Scientist: The target is a cytochrome c from Chitinophagaceae, possibly just one domain of the protein, and the binder is a nanobody.

Target sequence: MKKIKLALLALVLIAGTAYGQSKAAPWPEMKAFHSIMAGTFHPAEGGDLKPLRAKADSLFLAAKTWQSSKIPADFKPKETTETLEKLVKQTSVISDKVKGNADDKELTKLISDAHDTFHKIVGECKKTGEHEGNGH

Starting nanobody, numbered sequentially along the chain: QVQLQESGGGLVQAGGSLRLSCAASAATISDYYMGWYRQAPGKERAAAAAAKPGGGTAAADSVKGRFTISRDNAKNTVYLQMNSLKPEDTAVYYCAAFPVDLSGPSYWGQGTQVTVSS

Backbone model:
């Protein structure tokens, strides 16, 4: 049991460690955006739009700042640039809709769509040079 | 292509106000996202405020209620009104112009120093 737990932790750490051992490419602007996205999207999933209404401007500014930053070498430049442009437009709309007092249903849809776009960048825009397939 | 020139920086006491200006030339800014960024010593450059092409604005939480971005498309100029200044607002302030699409580069001014004394 203890050896299996250590082996399972080592496998989880190896999978997470392979991800976490990729220390060559922190993307501070992505992390800043992610922090605001998580703090607004997860409450919205539970029906609480107050965090999004308070942070919609910061979410847009973080997206725009992220778009203007250098794309790390392990990301596909064209796909990442295009998807960031979409994200900036989505967060800009959210900011306007919050100022226009859009209802919770509309804002929930908008933040959910922005959340999907964020995950496209972090999941699908990485280069195949890290064997995007099911290899190791 | 787009050239941006900031002005209006300087030394001001805490609680004071400054108005930064960013004059653009060589292109019309009406179709750009215009922004004010700031960089404090030893820190990364961070967005303070932005003006959208459609007329909406945004301000970072740390400056909301104190800083107001505005644009005057007839003068091809963007402003940052900074009120209730604090020592932590000390930074080089940069004007930036970002295209709406991917067709061209972003443009940055040279920066203007704002120093807020306690």
């Amino acid at each position: 049991m203890k050896k299996i737990k250590l082996a399972l932790l080592a496998l989880v750490l190896i999978a997470g460690t392979a991800y976490g051992q990729s220390k060559a490419a922190p993307w501070p602007e992505m992390k800043a955006f992610h922090s605001i996205m998580a703090g607004t999207f997860h409450p919205a999933e539970g029906g609480d739009l107050k965090p999004l209404r308070a942070k919609a401007d910061s979410l847009f500014l973080a997206a725009k700042t992220w778009q203007s930053s250098k794309i790390p070498a392990d990301f596909k430049p064209k796909e990442t640039t295009e998807t960031l442009e979409k994200l900036v437009k989505q967060t800009s709309v959210i900011s306007d809709k919050v100022k226009g007092n859009a209802d919770d249903k509309e804002l929930t849809k908008l933040i959910s769509d922005a959340h999907d776009t964020f995950h496209k960048i972090v999941g699908e825009c990485k280069k195949t040079g890290e064997h995007e397939g099911n290899g190791h | 292509q787009v050239q941006l020139q900031e002005s209006g920086g300087g030394l001001v006491q805490a609680g004071g106000s400054l108005r930064l200006s960013c004059a653009a030339s060589a292109a019309t800014i009406s179709d750009y996202y215009m922004g004010w960024y700031r960089q404090a010593p030893g820190k990364e450059r961070a967005a303070a405020a932005a003006a959208k092409p459609g007329g909406g604005t945004a301000a970072a939480d740390s400056v909301k209620g104190r800083f107001t971005i505005s644009r005057d498309n007839a003068k091809n100029t963007v402003y940052l009104q900074m009120n209730s200044l604090k020592p932590e607002d000390t930074a080089v302030y940069y004007c930036a112009a970002f295209p709406v699409d991917l067709s061209g580069p972003s443009y940055w001014g040279q920066g203007t120093q704002v120093t807020v004394s306690s």

What is the site like?

Colleague: It is a helical surface, with the target's Phe60 and Leu61 among charged residues such as Asp57, Lys64, Glu85 and Asp96. All structures and outcomes here come from computation, not from measurement.

Scientist: With the starting design as the baseline, what about lysine 52 to isoleucine, aspartate 101 to serine and leucine 102 to isoleucine?

Colleague: Predicted binding is greatly reduced. In the baseline, Lys52 in CDR2 lies against the target's Phe60, hydrogen bonds to Ser92 and forms a salt bridge with Asp96. In CDR3, Asp101 grazes the target's Glu85, while Leu102 rests on Thr81, Glu82 and Glu85. Isoleucine cannot make lysine's polar bonds, but the mutant has no reliable placement, and the edits cannot be separated.

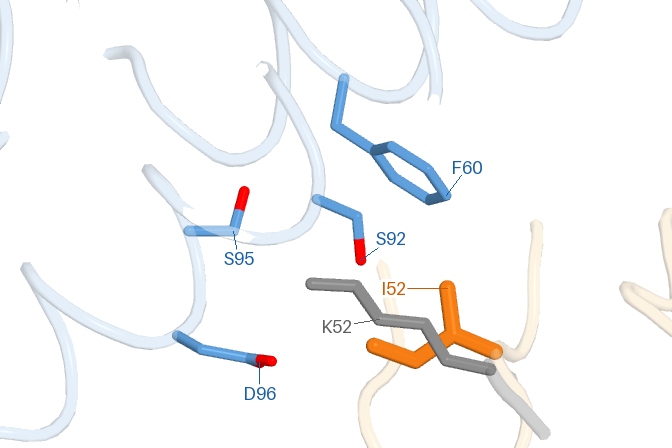
Lysine 52 to isoleucine near the target's Phe60, Ser92 and Asp96, with the old side chain gray, the new one orange and target residues blue. These views use one predicted model apiece and draw its polar contacts as dashes; the discussion ignores those that don't recur across predictions.

Scientist: And tyrosine 33 to phenylalanine, lysine 52 to asparagine and leucine 102 to tyrosine?

Colleague: That is expected to be a much weaker binder. Tyr33 in CDR1 ordinarily packs against the target's Phe60 and Lys64. Phenylalanine keeps the ring, while asparagine gives up lysine's reach and charge, but the model finds no convincing pose to show which edit matters.

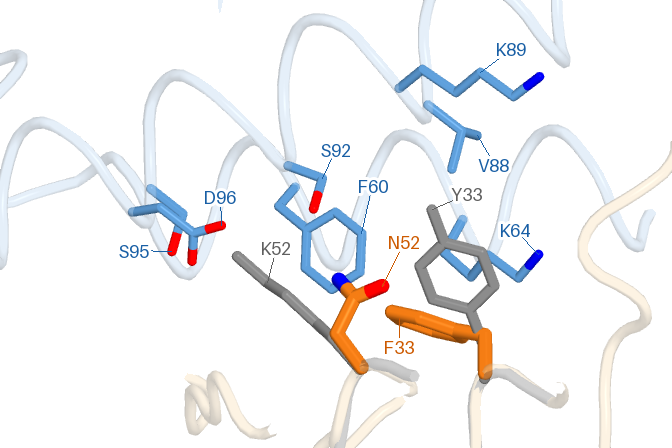
Lysine 52 to asparagine and tyrosine 33 to phenylalanine, overlaid near the target's Phe60, Lys64 and Asp96.

Scientist: What does tyrosine 33 to glutamine do alone?

Colleague: It makes binding far less likely, by the model. Glutamine only brushes the target's Phe60 and Lys64, and the binder's Leu102 loses touch with Thr81. A flexible polar chain is probably a poor substitute for a broad ring here.

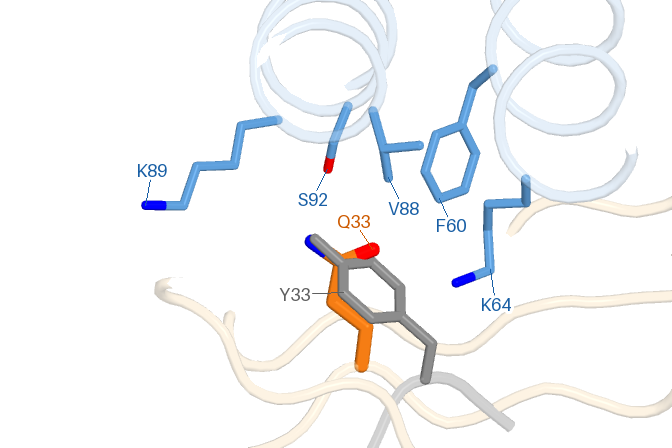
Tyrosine 33 to glutamine beside the target's Phe60 and Lys64.

Scientist: And tyrosine 33 to alanine?

Colleague: Predicted binding is sharply reduced. Only a methyl group remains where the ring meets the target's Phe60 and Lys64, and no dependable pose emerges. Together with glutamine, this suggests that the ring's packing matters.

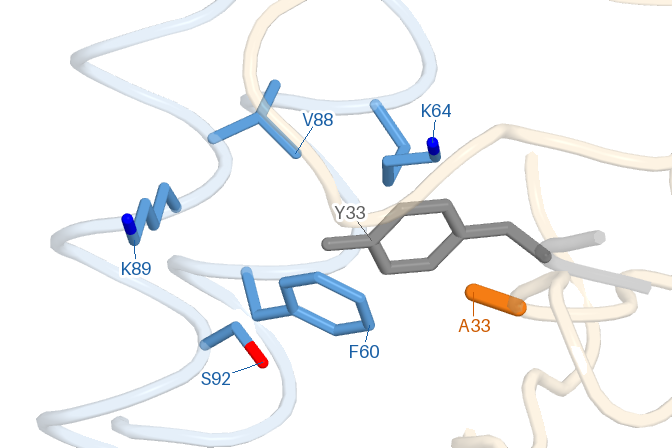
Tyrosine 33 to alanine with the target's Phe60, Lys64 and Val88.

Scientist: Take lysine 52 to tyrosine, alanine 59 to lysine and leucine 102 to histidine.

Colleague: The mutant is much less likely to bind, by the model, and its placement is uncertain. Ala59 in CDR2 normally bonds to the target's Asp57 through its backbone, which lysine could also do. Tyrosine at 52 cannot form the salt bridge with Asp96, though any of the edits may contribute.

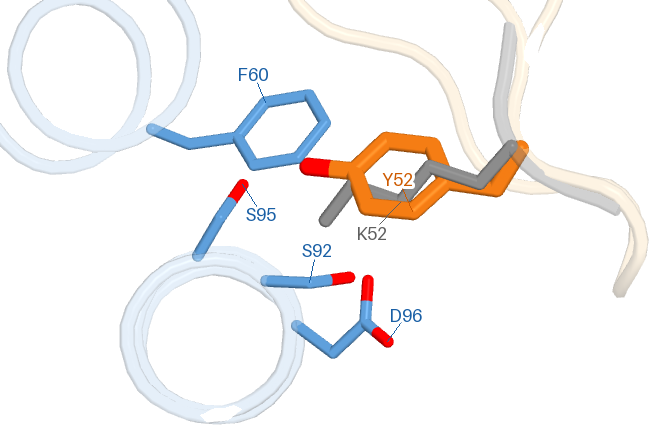
Lysine 52 to tyrosine, overlaid near the target's Phe60, Ser92 and Asp96.

Scientist: What about glycine 56 to tyrosine, in CDR2?

Colleague: It is expected to be a weaker binder. Glycine has no steady contact, whereas tyrosine hydrogen bonds to the target's Asp57 and Ser95 and leans on Lys99. The binder's Leu102 also gains contacts with Gln67, Val88 and Lys89. However, Tyr33 leaves the target's Lys64, Ala59 loses its bond to Asp57, and the binder's own Lys64 stops packing against Asp57. The new contacts apparently do not repay those losses.

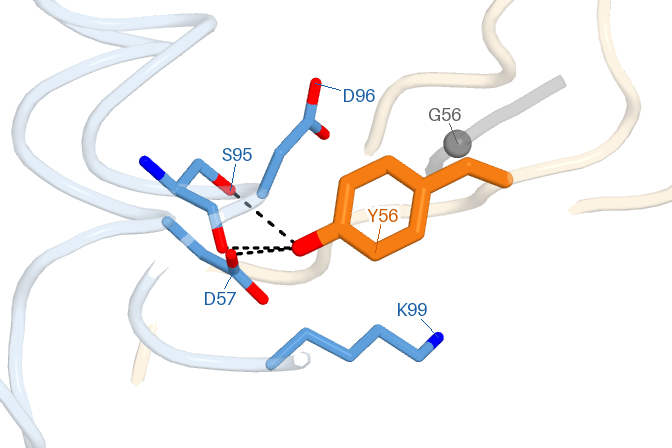
Glycine 56 to tyrosine among the target's Asp57, Ser95 and Lys99.

Scientist: How about tyrosine 33 to leucine, lysine 52 to serine and aspartate 101 to asparagine?

Colleague: Predicted binding is heavily reduced, and the nanobody docks differently. Leu33 meets the target's Ala62, Ser52 bonds to Glu29, and the backbone of Asn101 bonds to Ser35. These seem to be poor replacements for the original contacts around Phe60 and Asp96.

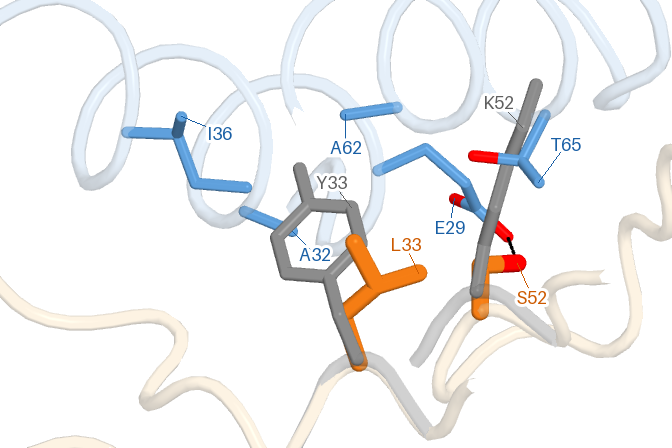
Lysine 52 to serine and tyrosine 33 to leucine, in an overlay with the target's Glu29 and Ala62.

Scientist: And leucine 102 to isoleucine by itself?

Colleague: Predicted binding is improved, and this becomes the baseline. Isoleucine keeps the packing on the target's Thr81 and Glu85 but drops Glu82. Its branching near the backbone might suit the loop, though the contacts do not explain the gain. The first mutant's loss therefore probably comes from its edits at 52 or 101.

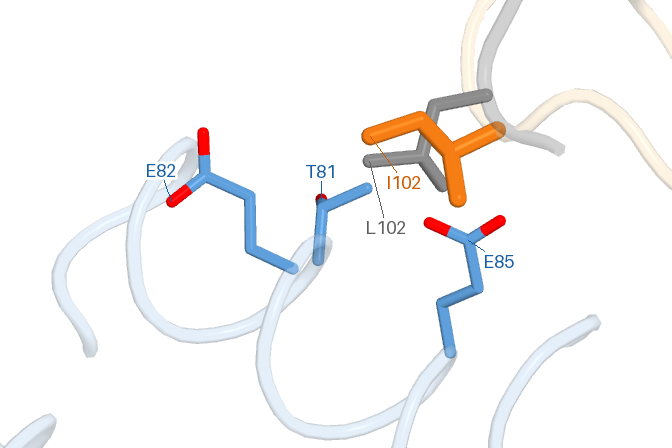
Leucine 102 to isoleucine beside the target's Thr81, Glu82 and Glu85.

Scientist: From there, what about tyrosine 33 to leucine, lysine 52 to serine and isoleucine 102 to threonine?

Colleague: A far weaker binder is expected. The pose changes, putting Leu33 on the target's Ala62 and Thr65, Ser52 on Glu29 and Thr102 on Ser35. The earlier mutant sharing the edits at 33 and 52 moves similarly, which points to that pair.

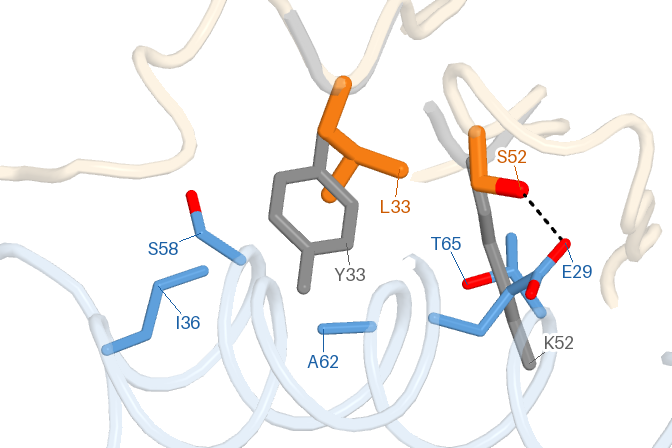
Lysine 52 to serine and tyrosine 33 to leucine, in an overlay with the target's Glu29, Ala62 and Thr65.

Scientist: Consider tyrosine 33 to arginine, phenylalanine 98 to methionine and isoleucine 102 to valine.

Colleague: By the model, binding is far less likely, with no trustworthy pose. Phe98 in CDR3 packs on the target's Lys64 and Ser68, so the mutant removes both rings flanking that lysine. Arginine might also repel it, but no edit is isolated.

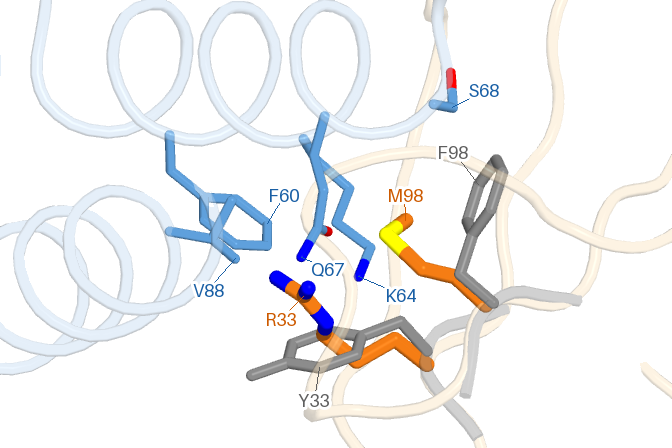
Tyrosine 33 to arginine and phenylalanine 98 to methionine, overlaid near the target's Phe60, Lys64 and Ser68.

Scientist: And tyrosine 33 to valine, valine 100 to threonine and isoleucine 102 to valine?

Colleague: Predicted binding is much reduced. Val33 hardly reaches the target's Phe60, Thr100 loses valine's faint touch on Glu85, and Val102 has no steady partner. As the pose shifts, the backbones of the binder's Thr57 and Ala59 release Lys99 and Asp57, and Phe98 leaves Ser68. The smaller side chains at 33 and 102 may leave the interface underfilled.

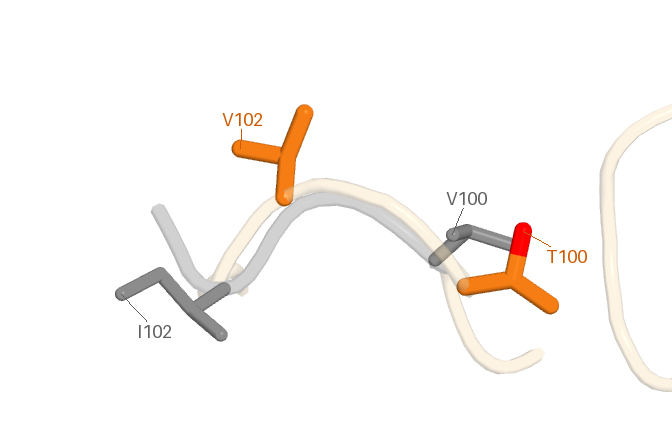
Isoleucine 102 to valine and valine 100 to threonine in an overlay, with no target residue close enough to draw.

Scientist: What happens with just lysine 52 to glycine?

Colleague: It is expected to be a much weaker binder. The baseline lysine contacts the target's Phe60, Ser92, Ser95 and Asp96, whereas glycine merely skims Glu29 in a different pose. This lysine seems to help fix the nanobody's orientation.

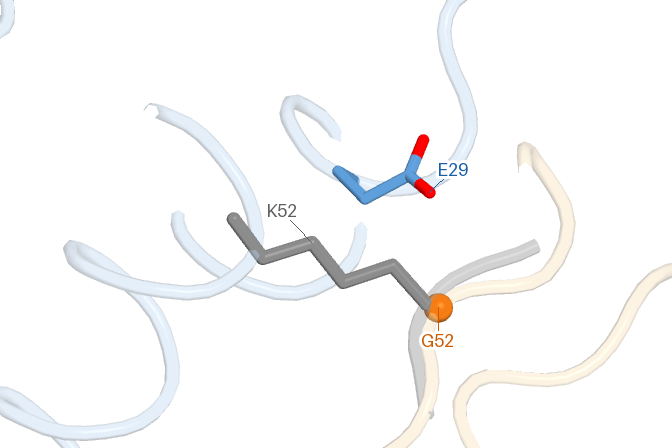
Lysine 52 to glycine, in an overlay with the target's Glu29.

Scientist: And its neighbor, proline 53 to alanine?

Colleague: Predicted binding is greatly reduced. Neither residue steadily touches the target, but the binder's Lys52 stops packing on Ser92. Proline's rigidity may position the lysine, although that small contact change hardly explains so large a loss.

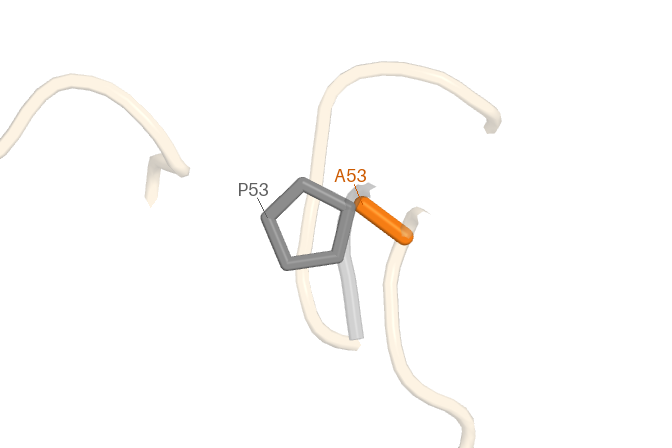
Proline 53 to alanine, with no target residue close enough to draw.

Scientist: What of lysine 52 to threonine?

Colleague: The model makes it much less likely to bind and cannot settle on a pose. Threonine can hydrogen bond, but it is short and neutral. Bridging from the target's Phe60 to Asp96 probably takes both length and positive charge.

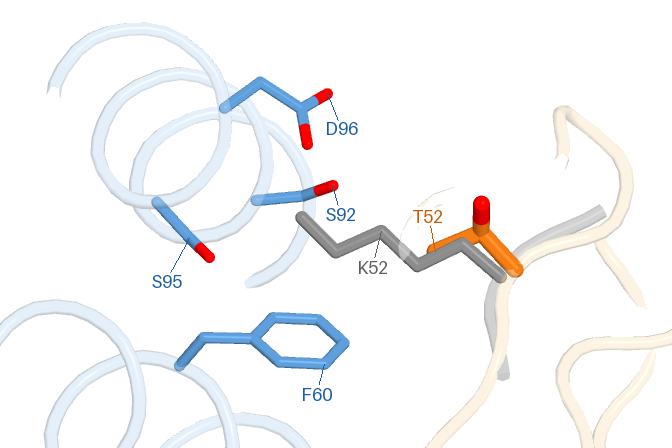
Lysine 52 to threonine, overlaid near the target's Phe60, Ser92 and Asp96.

Scientist: How about phenylalanine 98 to aspartate, isoleucine 102 to aspartate and serine 103 to alanine, all in CDR3?

Colleague: This is expected to be a stronger binder, and it becomes the baseline. Asp98 trades packing for a salt bridge with the target's Lys64. Asp102 makes a backbone hydrogen bond to Glu85, though its charge sits near Glu82 and Glu85. Position 103 has no steady contact before or after.

The pose shifts too. The binder's Tyr33 exchanges the target's Lys64 for Val88, and in the framework Tyr37 leaves Thr65, Arg45 bonds to the Ser68 backbone, and Glu44 approaches the like-charged Glu29. The new bonds may outweigh the repulsions, but no single edit can take the credit.

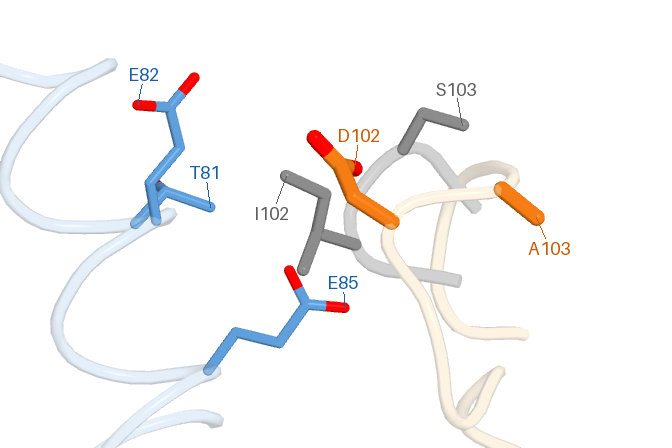
Isoleucine 102 to aspartate and serine 103 to alanine near the target's Thr81, Glu82 and Glu85.

Scientist: And tyrosine 33 to tryptophan, lysine 52 to arginine and aspartate 98 to serine?

Colleague: Predicted binding is severely reduced, leaving no credible pose. Tryptophan and arginine keep the aromatic and positive character but may be too bulky beside the target's Phe60 and Ser92. Serine also forfeits the salt bridge with Lys64, so the cause is unresolved.

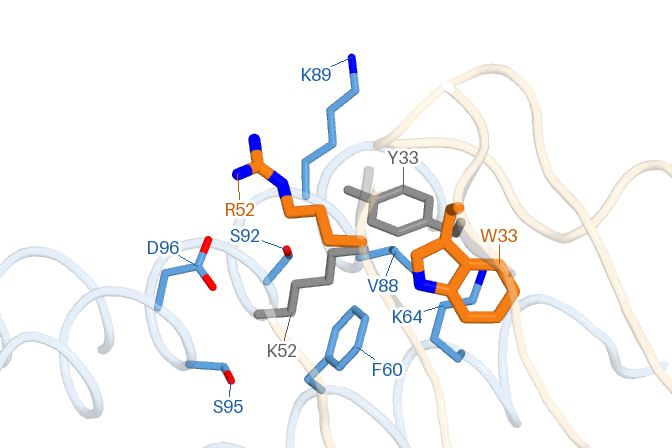
Lysine 52 to arginine and tyrosine 33 to tryptophan, overlaid near the target's Phe60, Ser92 and Asp96.

Scientist: Which design comes out best overall?

Colleague: The one with Asp98, Asp102 and Ala103. It is expected to be a far stronger binder than the start, and its modelled interface is confident.

Its sequence is: QVQLQESGGGLVQAGGSLRLSCAASAATISDYYMGWYRQAPGKERAAAAAAKPGGGTAAADSVKGRFTISRDNAKNTVYLQMNSLKPEDTAVYYCAADPVDDAGPSYWGQGTQVTVSS

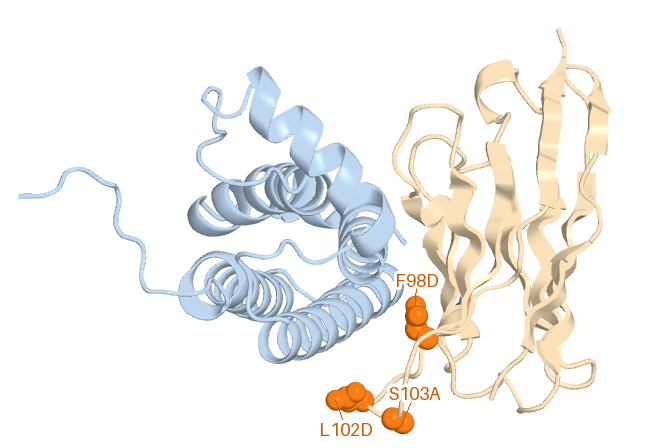
The whole final complex, with the target pale blue, the binder pale orange and side chains differing from the start as orange spheres.

Scientist: So what does this target want from a binder?

Colleague: The predictions favor tyrosine at 33 against the target's Phe60 and Val88, and lysine at 52 reaching Ser92, Ser95 and Asp96, with proline kept at 53. Around them, the binder's small Ala47, Ala50 and Ala58 cover the Phe60 and Leu61 patch. Complementary charges complete the interface: the binder's Asp61, Asp98 and Asp101 pair with the target's Lys55, Lys64 and Lys89, and the binder's Lys64 pairs with Asp57. Position 102 accepts isoleucine, or aspartate alongside the edits at 98 and 103.

The predictions disfavor small or flexible replacements at 33, short neutral ones at 52, alanine at 53 and tyrosine at 56. Other aromatics at 33 and arginine at 52 appear only in combinations, so their individual effects remain unknown.